Scientist: An arginine on one helix of our target, a cytochrome c from a Gammaproteobacteria bacterium, faces the acidic side chains of a 71-residue minibinder.

The target is: MNLRKKICFAATLLLLGAAVGAQPKPEDAVSYRKGIMRGMAWNIGEMGGMVKGVVPWDQKRFAFLAARNAALAPMAREGFTPDTAQAKSNAKPALWENLPNFDERNQALIDASTKLAAVAQGGDAAASKQAFIDTTKVCKGCHDKYQEKH

The starting binder is: PADLANLSKSERVEVMLMLSDLMDLFVSDDEGEEGFKEIFSMWYNYFFPEANASDEEIRELFQEFLRLKRQ

A model of the two together, with the target as the first chain:
Amino acid sequence: MNLRKKICFAATLLLLGAAVGAQPKPEDAVSYRKGIMRGMAWNIGEMGGMVKGVVPWDQKRFAFLAARNAALAPMAREGFTPDTAQAKSNAKPALWENLPNFDERNQALIDASTKLAAVAQGGDAAASKQAFIDTTKVCKGCHDKYQEKH
Amino acid sequence: PADLANLSKSERVEVMLMLSDLMDLFVSDDEGEEGFKEIFSMWYNYFFPEANASDEEIRELFQEFLRLKRQ
């Protein structure tokens, strides 16, 4: 192997070695999840304003926000790892003892958000409002079971 | 939204109370009242941008909102 190949090989190995060693701290994973939840709050606030009659209904805007919400829903699960059980969080101890049930509710939220996005794209305002309400009921159900209330 | 521009502070808090059940979904208990205030501030500034509320005004409005919500 000539000198140019030896240099390229060594540089490649250094890059690979750095990538293998990296992983998030539990506190950063909790921070990531909180950021995703703020992003969902951003979309839900505007959509909720339309559903509750605070602002005018705009079907195209609603569908756009619903699609963003559907993209965020699976990301919110990523912040719930066994490592974060030791970090300060609002998750009840029952979450860690009942991970299969929590995963099922996470999937229900993802499915409800996906359905909301699809219904909103269909353009029926009444169906869109109902799908939003159904999605928020799934959120509340998960929140009540796995989040401590204040 | 232009229709919201003419509301009083008291009426703006009433709008926020209409939305309060949705806010509860996004507040973690390790954030407590400060997390709830962050969501309140986000939505208040979104719905009432013309108010140009200072941080102090947001805190005052949030305390009134909490007082009414607890009733």
């Amino acid at each position: 192997m000539n000198l140019r190949k030896k240099i390229c090989f060594a540089a490649t190995l250094l890059l690979l070695g750095a990538a293998v060693g990296a992983q998030p701290k539990p506190e950063d994973a909790v921070s990531y999840r909180k950021g995703i939840m703020r992003g969902m709050a951003w979309n839900i606030g505007e959509m909720g304003g339309m559903v509750k009659g605070v602002v005018p209904w705009d079907q195209k805007r609603f569908a756009f926000l619903a699609a963003r919400n559907a993209a965020l829903a699976p990301m919110a699960r990523e912040g719930f790892t066994p490592d974060t059980a030791q970090a300060k969080s609002n998750a009840k101890p029952a979450l860690w003892e009942n991970l299969p049930n929590f995963d099922e509710r996470n999937q229900a939220l993802i499915d409800a958000s996906t359905k909301l996005a699809a219904v909103a794209q269909g353009g029926d305002a009444a169906a869109s409002k109902q799908a939003f309400i159904d999605t928020t009921k799934v959120c509340k159900g998960c929140h009540d079971k796995y989040q401590e209330k204040h | 939204p232009a229709d919201l521009a003419n509301l009083s502070k008291s009426e703006r808090v009433e709008v926020m109370l209409m939305l309060s059940d949705l806010m509860d979904l996004f507040v973690s208990d390790d954030e407590g009242e400060e997390g709830f205030k962050e969501i309140f501030s986000m939505w208040y500034n979104y719905f009432f941008p013309e108010a140009n509320a200072s941080d102090e005004e947001i805190r005052e409005l949030f305390q009134e909102f909490l007082r009414l919500k607890r009733q």

Colleague: Every structure and binding effect here is computed, not measured. Each mutant is built on and compared with the running best, initially that starting binder.

Scientist: Does F26H/E31Y/F47Y hurt or help binding?

Colleague: It is predicted to hurt greatly. Binder Phe26 lies against target Met37, Met40, Ala41 and Ile44, whereas histidine keeps only Ile44 of these and moves toward Thr136 and His143. Binder Tyr31 gives up a salt bridge to target Arg38, and binder Tyr47 hydrogen-bonds to target Glu46. The pose shifts too, and no single swap can be blamed.

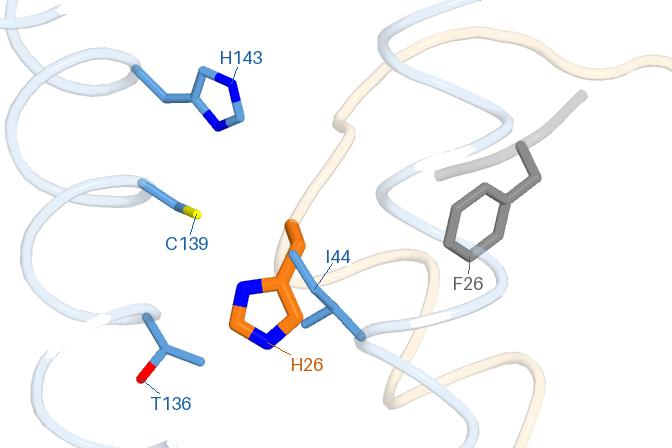
F26H near target Ile44, Thr136 and His143, with the old binder overlaid on the new pose, the old side chain gray, the new orange and target residues blue. Throughout, dashed lines are the polar contacts of just the one model drawn; only those that persist from model to model count as bonds in the text.

Scientist: Which way does binding move with E31Q?

Colleague: Nowhere; the prediction stays flat. Glutamine only grazes target Lys34 and Arg38, so the glutamate's salt bridge seems dispensable. The swap is not kept.

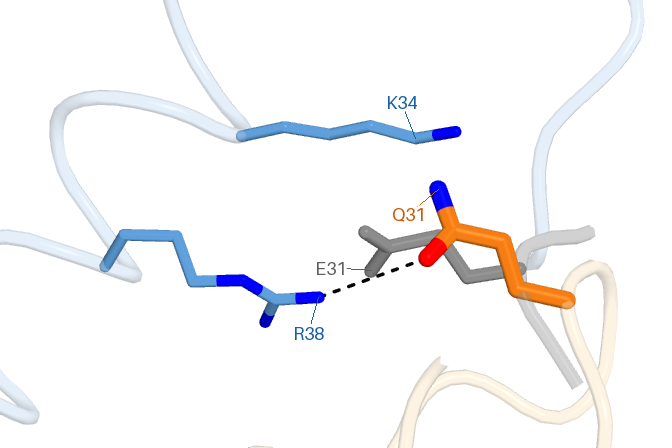
E31Q beside target Lys34 and Arg38.

Scientist: Should E38K go into affinity maturation?

Colleague: No, it is predicted to undermine binding severely. Glu38, on the binder's second helix, pairs with target Arg38. Lysine probably turns that attraction into repulsion, though the mutant has no reliable pose to inspect.

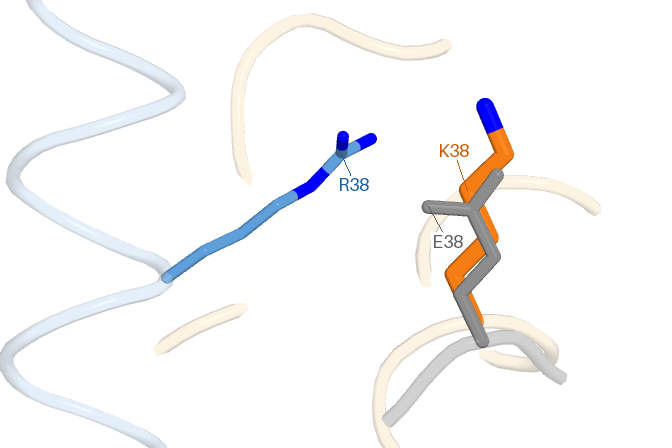
E38K beside target Arg38.

Scientist: Is L4V/D29E a stronger binder?

Colleague: No, it is modelled as weaker. The shorter valine scarcely reaches target Val54, where leucine rests. In the binder's central loop, Glu29 loses the aspartate's hydrogen bonds to target Asn90 and His150. Either loss could matter.

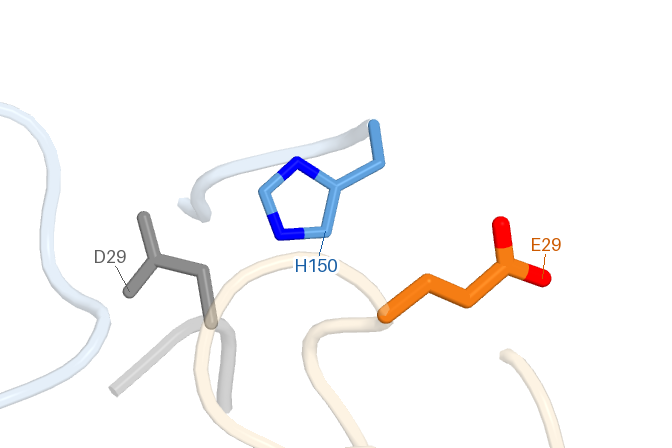
D29E near target His150, with the old binder overlaid on the new pose.

Scientist: Does D29E alone loosen the hold on the target?

Colleague: No, the predicted hold is about the same. Those hydrogen bonds disappear again, and the negative charge stays near target Glu148. That points to L4V, alone or in combination, as the previous mutant's problem. The running best is unchanged.

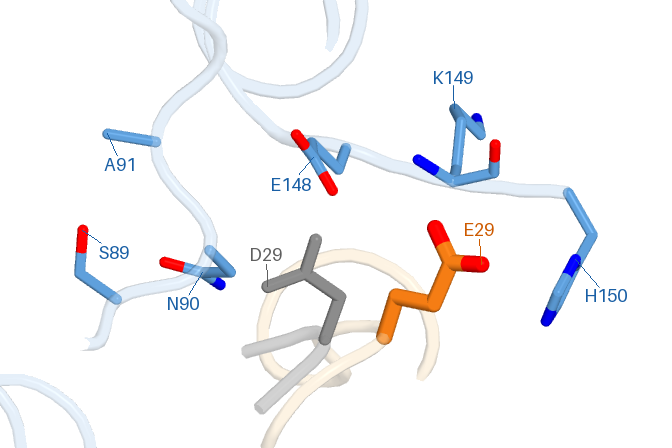
D29E among target Asn90, Glu148 and His150.

Scientist: Is D21R/E31Q enhancing, neutral or detrimental?

Colleague: Strongly detrimental in the prediction, with no dependable pose. Asp21, on the binder's first helix, forms a salt bridge with target Lys52, which arginine would likely repel. Since E31Q alone is tolerated, D21R is the likelier cause.

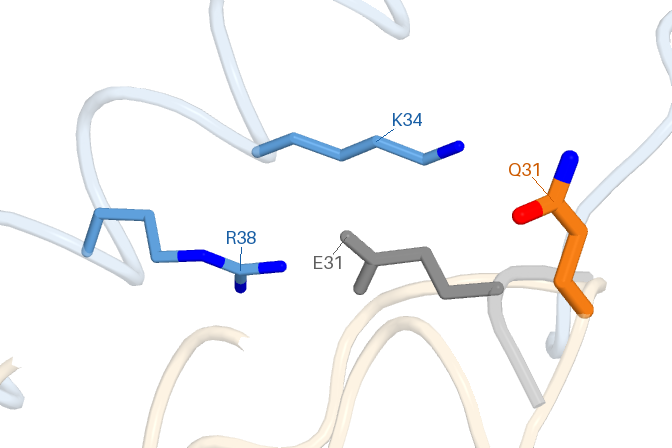
E31Q near target Lys34 and Arg38, with the mutant overlaid on the earlier pose.

Scientist: Does W43Q help or hurt?

Colleague: It hurts predicted binding badly. Binder Trp43 covers target Ala41 and Gly45 and hydrogen-bonds to the Ala41 backbone, while glutamine hardly meets either. Such small residues leave a helix surface exposed, which probably suits a broad ring.

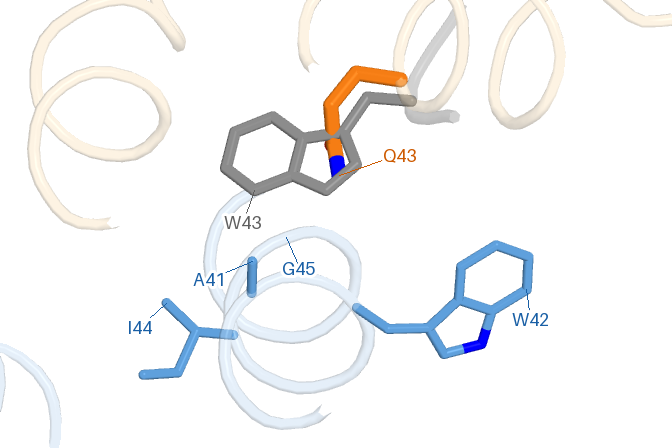
W43Q against target Ala41 and Gly45.

Scientist: Where does L4E take binding?

Colleague: Downward, by the prediction. Near the binder's N-terminus, Leu4 touches target Val54, but glutamate finds no lasting partner. Together with the valine result, this suggests a need for both hydrophobicity and reach.

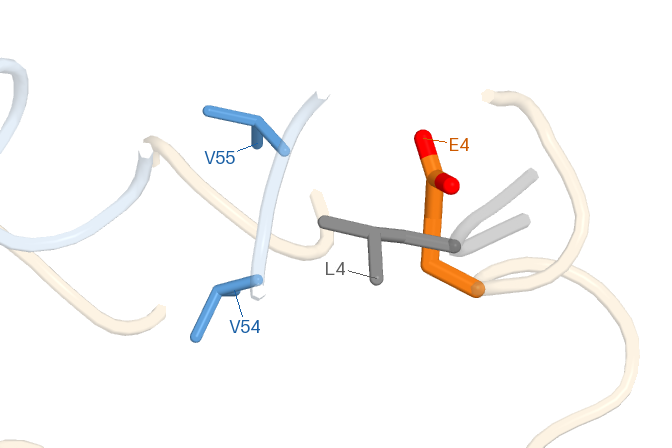
L4E near target Val54 and Val55.

Scientist: Is F47Y alone worth taking forward?

Colleague: Yes, it is predicted to boost binding, and it becomes the running best. Like phenylalanine, binder Tyr47 rests against target Val54 and Val55, but its hydroxyl also hydrogen-bonds to the backbones of target Gly45 and Gly49, plausibly explaining the gain. The first mutant, with its other swaps and shifted pose, hides this benefit.

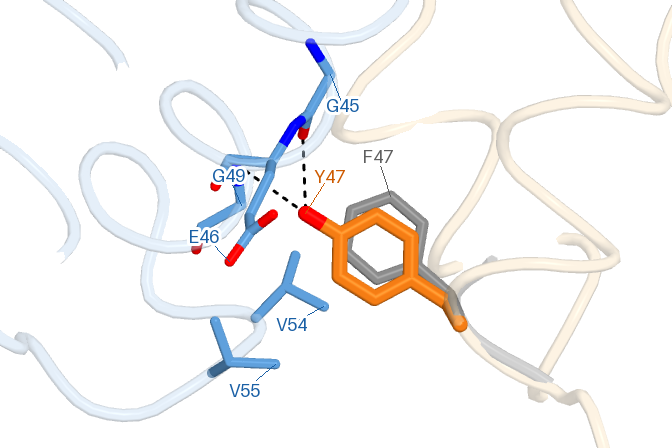
F47Y among target Gly45, Gly49, Val54 and Val55.

Scientist: Does L22K/M42W bind more strongly?

Colleague: No, it is predicted to be far weaker and cannot be placed confidently. Binder Leu22 nestles among target Gly48, Lys52, Phe132 and Thr136, while binder Met42 meets target Ala41 and Trp42. Burying a charge at the first site or crowding the second could be responsible.

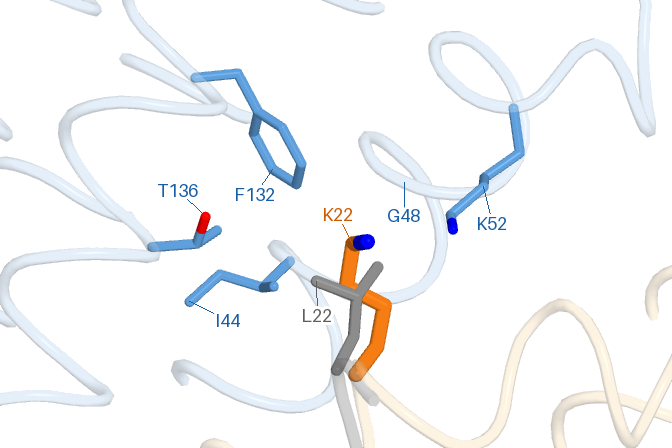
L22K near target Lys52, Phe132 and Thr136.

Scientist: Does P1V/L19M/W43M reduce the hold?

Colleague: Yes, the computed hold drops sharply. Binder Val1 retains proline's contact with target Pro56, and binder Met19 spreads from target Val54 onto Gly48, Gly49 and Lys52. Binder Met43, however, loses the tryptophan's hydrogen bond and most of its packing. That echoes W43Q, although this swap is not isolated.

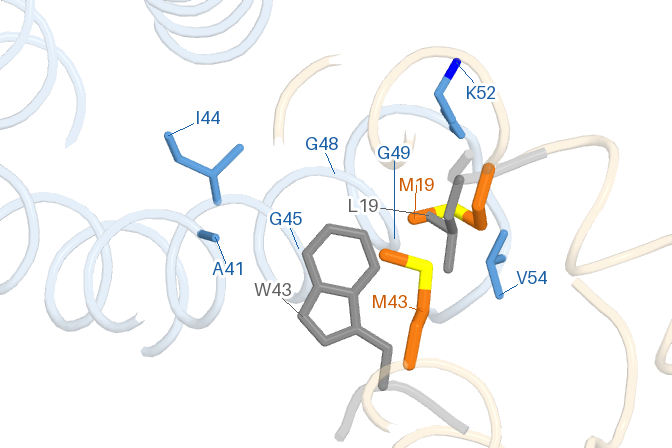
L19M and W43M along target Ala41, Gly45, Lys52 and Val54.

Scientist: How would you classify L19A/S28G/E38V?

Colleague: Highly detrimental to predicted affinity. Binder Ala19 no longer reaches target Val54, and binder Val38 touches target Arg38 without pairing with its charge. A new backbone hydrogen bond from binder Gly28 to target Asn90 apparently cannot compensate.

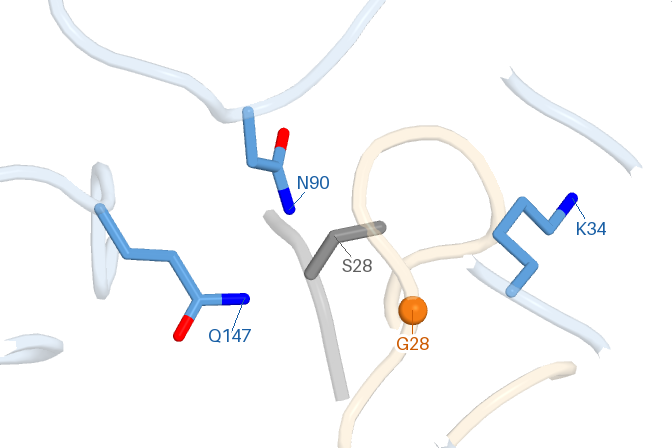
S28G near target Lys34, Asn90 and Gln147.

Scientist: Is V15N/L25R a help or a hindrance?

Colleague: A major hindrance, as modelled. Binder Asn15 still touches target Val54. Binder Arg25 gains hydrogen bonds to target Thr136 and Lys140 but loses leucine's contact with Cys139, and binder Asp30 loses its salt bridge to target Lys34. Both swaps make hydrophobic contacts polar, which may cost more than the new bonds repay.

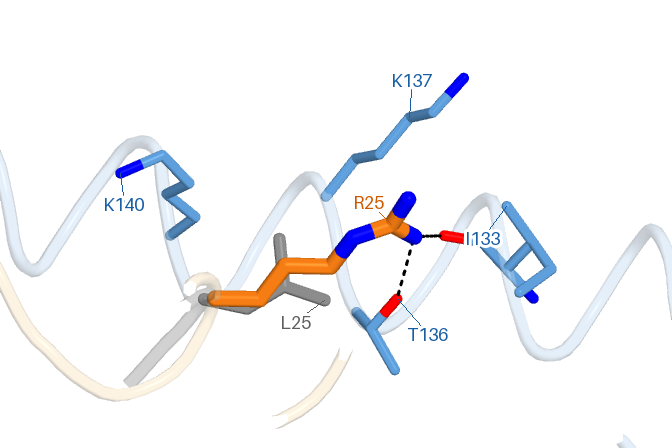
L25R near target Thr136, Lys137 and Lys140, with the old binder overlaid on the new pose.

Scientist: In which direction does D24E/E31D move binding?

Colleague: Upward in the prediction, so both swaps join the running best. Binder residue 24 only brushes target His143 before and after. The shorter Asp31 in the binder's loop forms a salt bridge with target Lys34 in place of Arg38. These contacts do not clearly explain the gain.

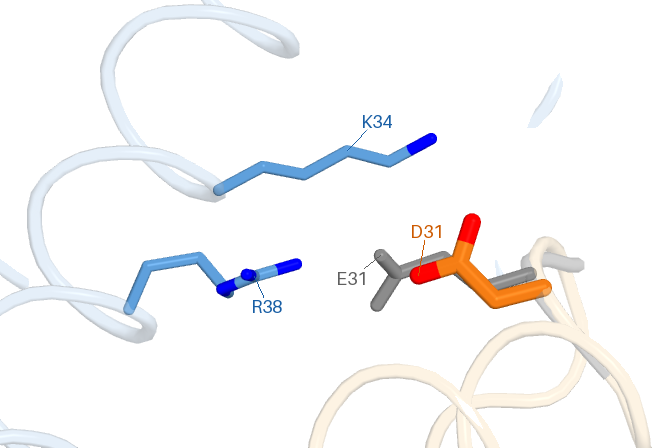
E31D beside target Lys34 and Arg38.

Scientist: Does F26M/D29P/F36L belong in affinity maturation?

Colleague: Yes, it is expected to improve binding and becomes the running best. Binder Pro29 settles against target Phe80, Leu95, Phe102 and Gln147, whereas aspartate sits near the like-charged Glu148. Binder Met26 keeps target Met40, Ala41 and Ile44, and binder Leu36 and Glu24 now engage target His150. The loop's new hydrophobic seat may contribute, but the swaps share the credit.

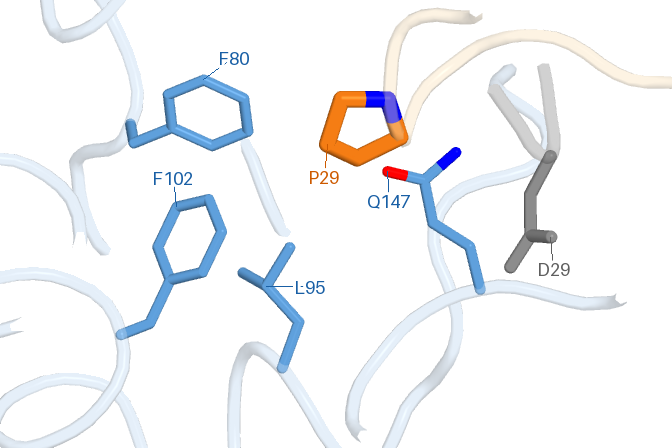
D29P near target Phe80, Leu95, Phe102 and Gln147, with the old binder overlaid on the new pose.

Scientist: Does Y47R make a stronger binder?

Colleague: No, a far weaker one by prediction, without a trustworthy pose. Flexible, charged arginine presumably cannot reproduce the way tyrosine fits against target Val54 and Val55 while bonding to the nearby backbone.

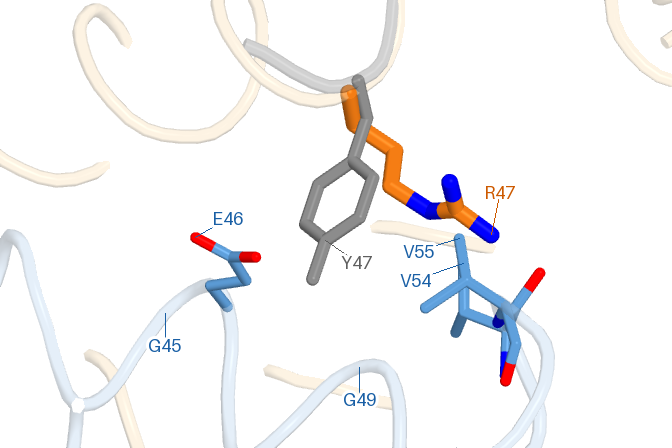
Y47R near target Gly45, Gly49, Val54 and Val55, with the mutant overlaid on the earlier pose.

Scientist: Does P1Y/V27L/D30F weaken the grip?

Colleague: Yes, the modelled grip is reduced. Binder Tyr1 loses target Val54, while binder Leu27 keeps valine's contacts. Binder Phe30 reaches target Phe80 and Trp96 but sacrifices aspartate's salt bridge to Arg33 and hydrogen bonds to Ser89 and Asn90. Those polar links may outweigh the added packing.

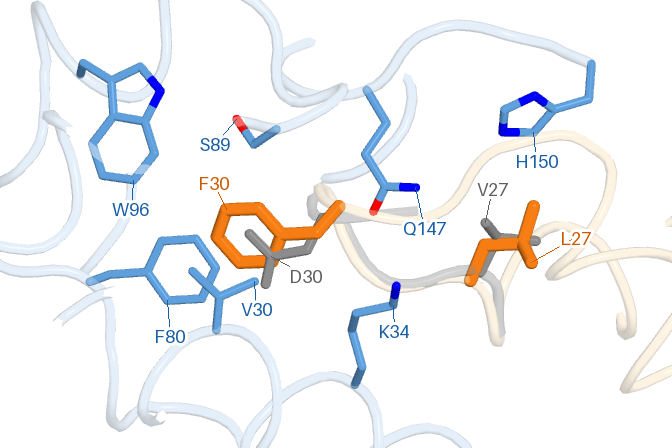
D30F and V27L near target Lys34, Phe80, Trp96 and His150.

Scientist: How does L25I rate: enhancing, neutral or detrimental?

Colleague: Neutral for predicted affinity, so the binder keeps Leu25. Isoleucine preserves the packing against target Thr136, Cys139 and Lys140, while binder Glu24 takes over the contact with target His143.

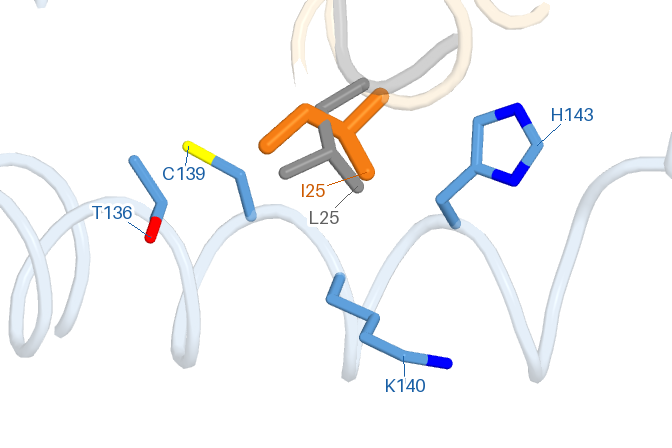
L25I among target Thr136, Cys139, Lys140 and His143.

Scientist: Which design is best overall?

Colleague: The one carrying D24E/F26M/D29P/E31D/F36L/F47Y, which has a confidently modelled interface and is predicted to bind far better than the start.

Its sequence is: PADLANLSKSERVEVMLMLSDLMELMVSPDDGEEGLKEIFSMWYNYYFPEANASDEEIRELFQEFLRLKRQ

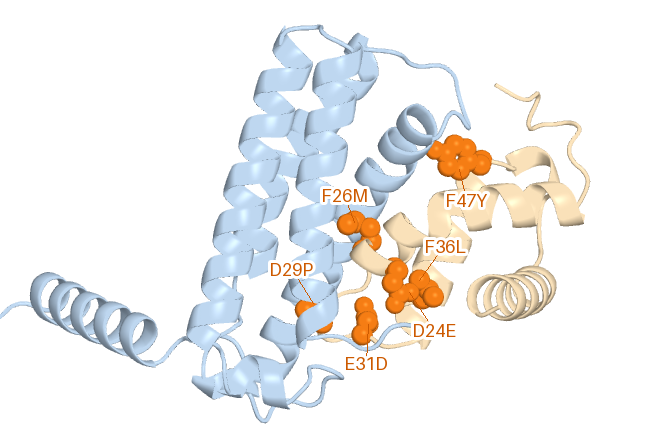
The final complex, with the target pale blue, the binder pale orange and side chains that differ from the start as orange spheres.

Scientist: What does this target want from a binder?

Colleague: The predictions favor hydrogen-bonding aromatics, binder Trp43 and Tyr47, over the small target residues Ala41, Gly45 and Gly49. They also favor hydrophobic side chains at binder Leu4, against target Val54, and probably at binder positions 22 and 25, around target Thr136. Acidic binder residues suit the target's basic ones: Asp21 faces Lys52, Glu38 faces Arg38 and Asp30 faces Arg33. Binder position 31 is more forgiving, and binder Pro29 fits a hydrophobic patch, though its support comes from a combined mutant.

The predictions argue against putting positive charges opposite those basic residues, replacing either aromatic with a flexible chain, or making the hydrophobic contacts polar.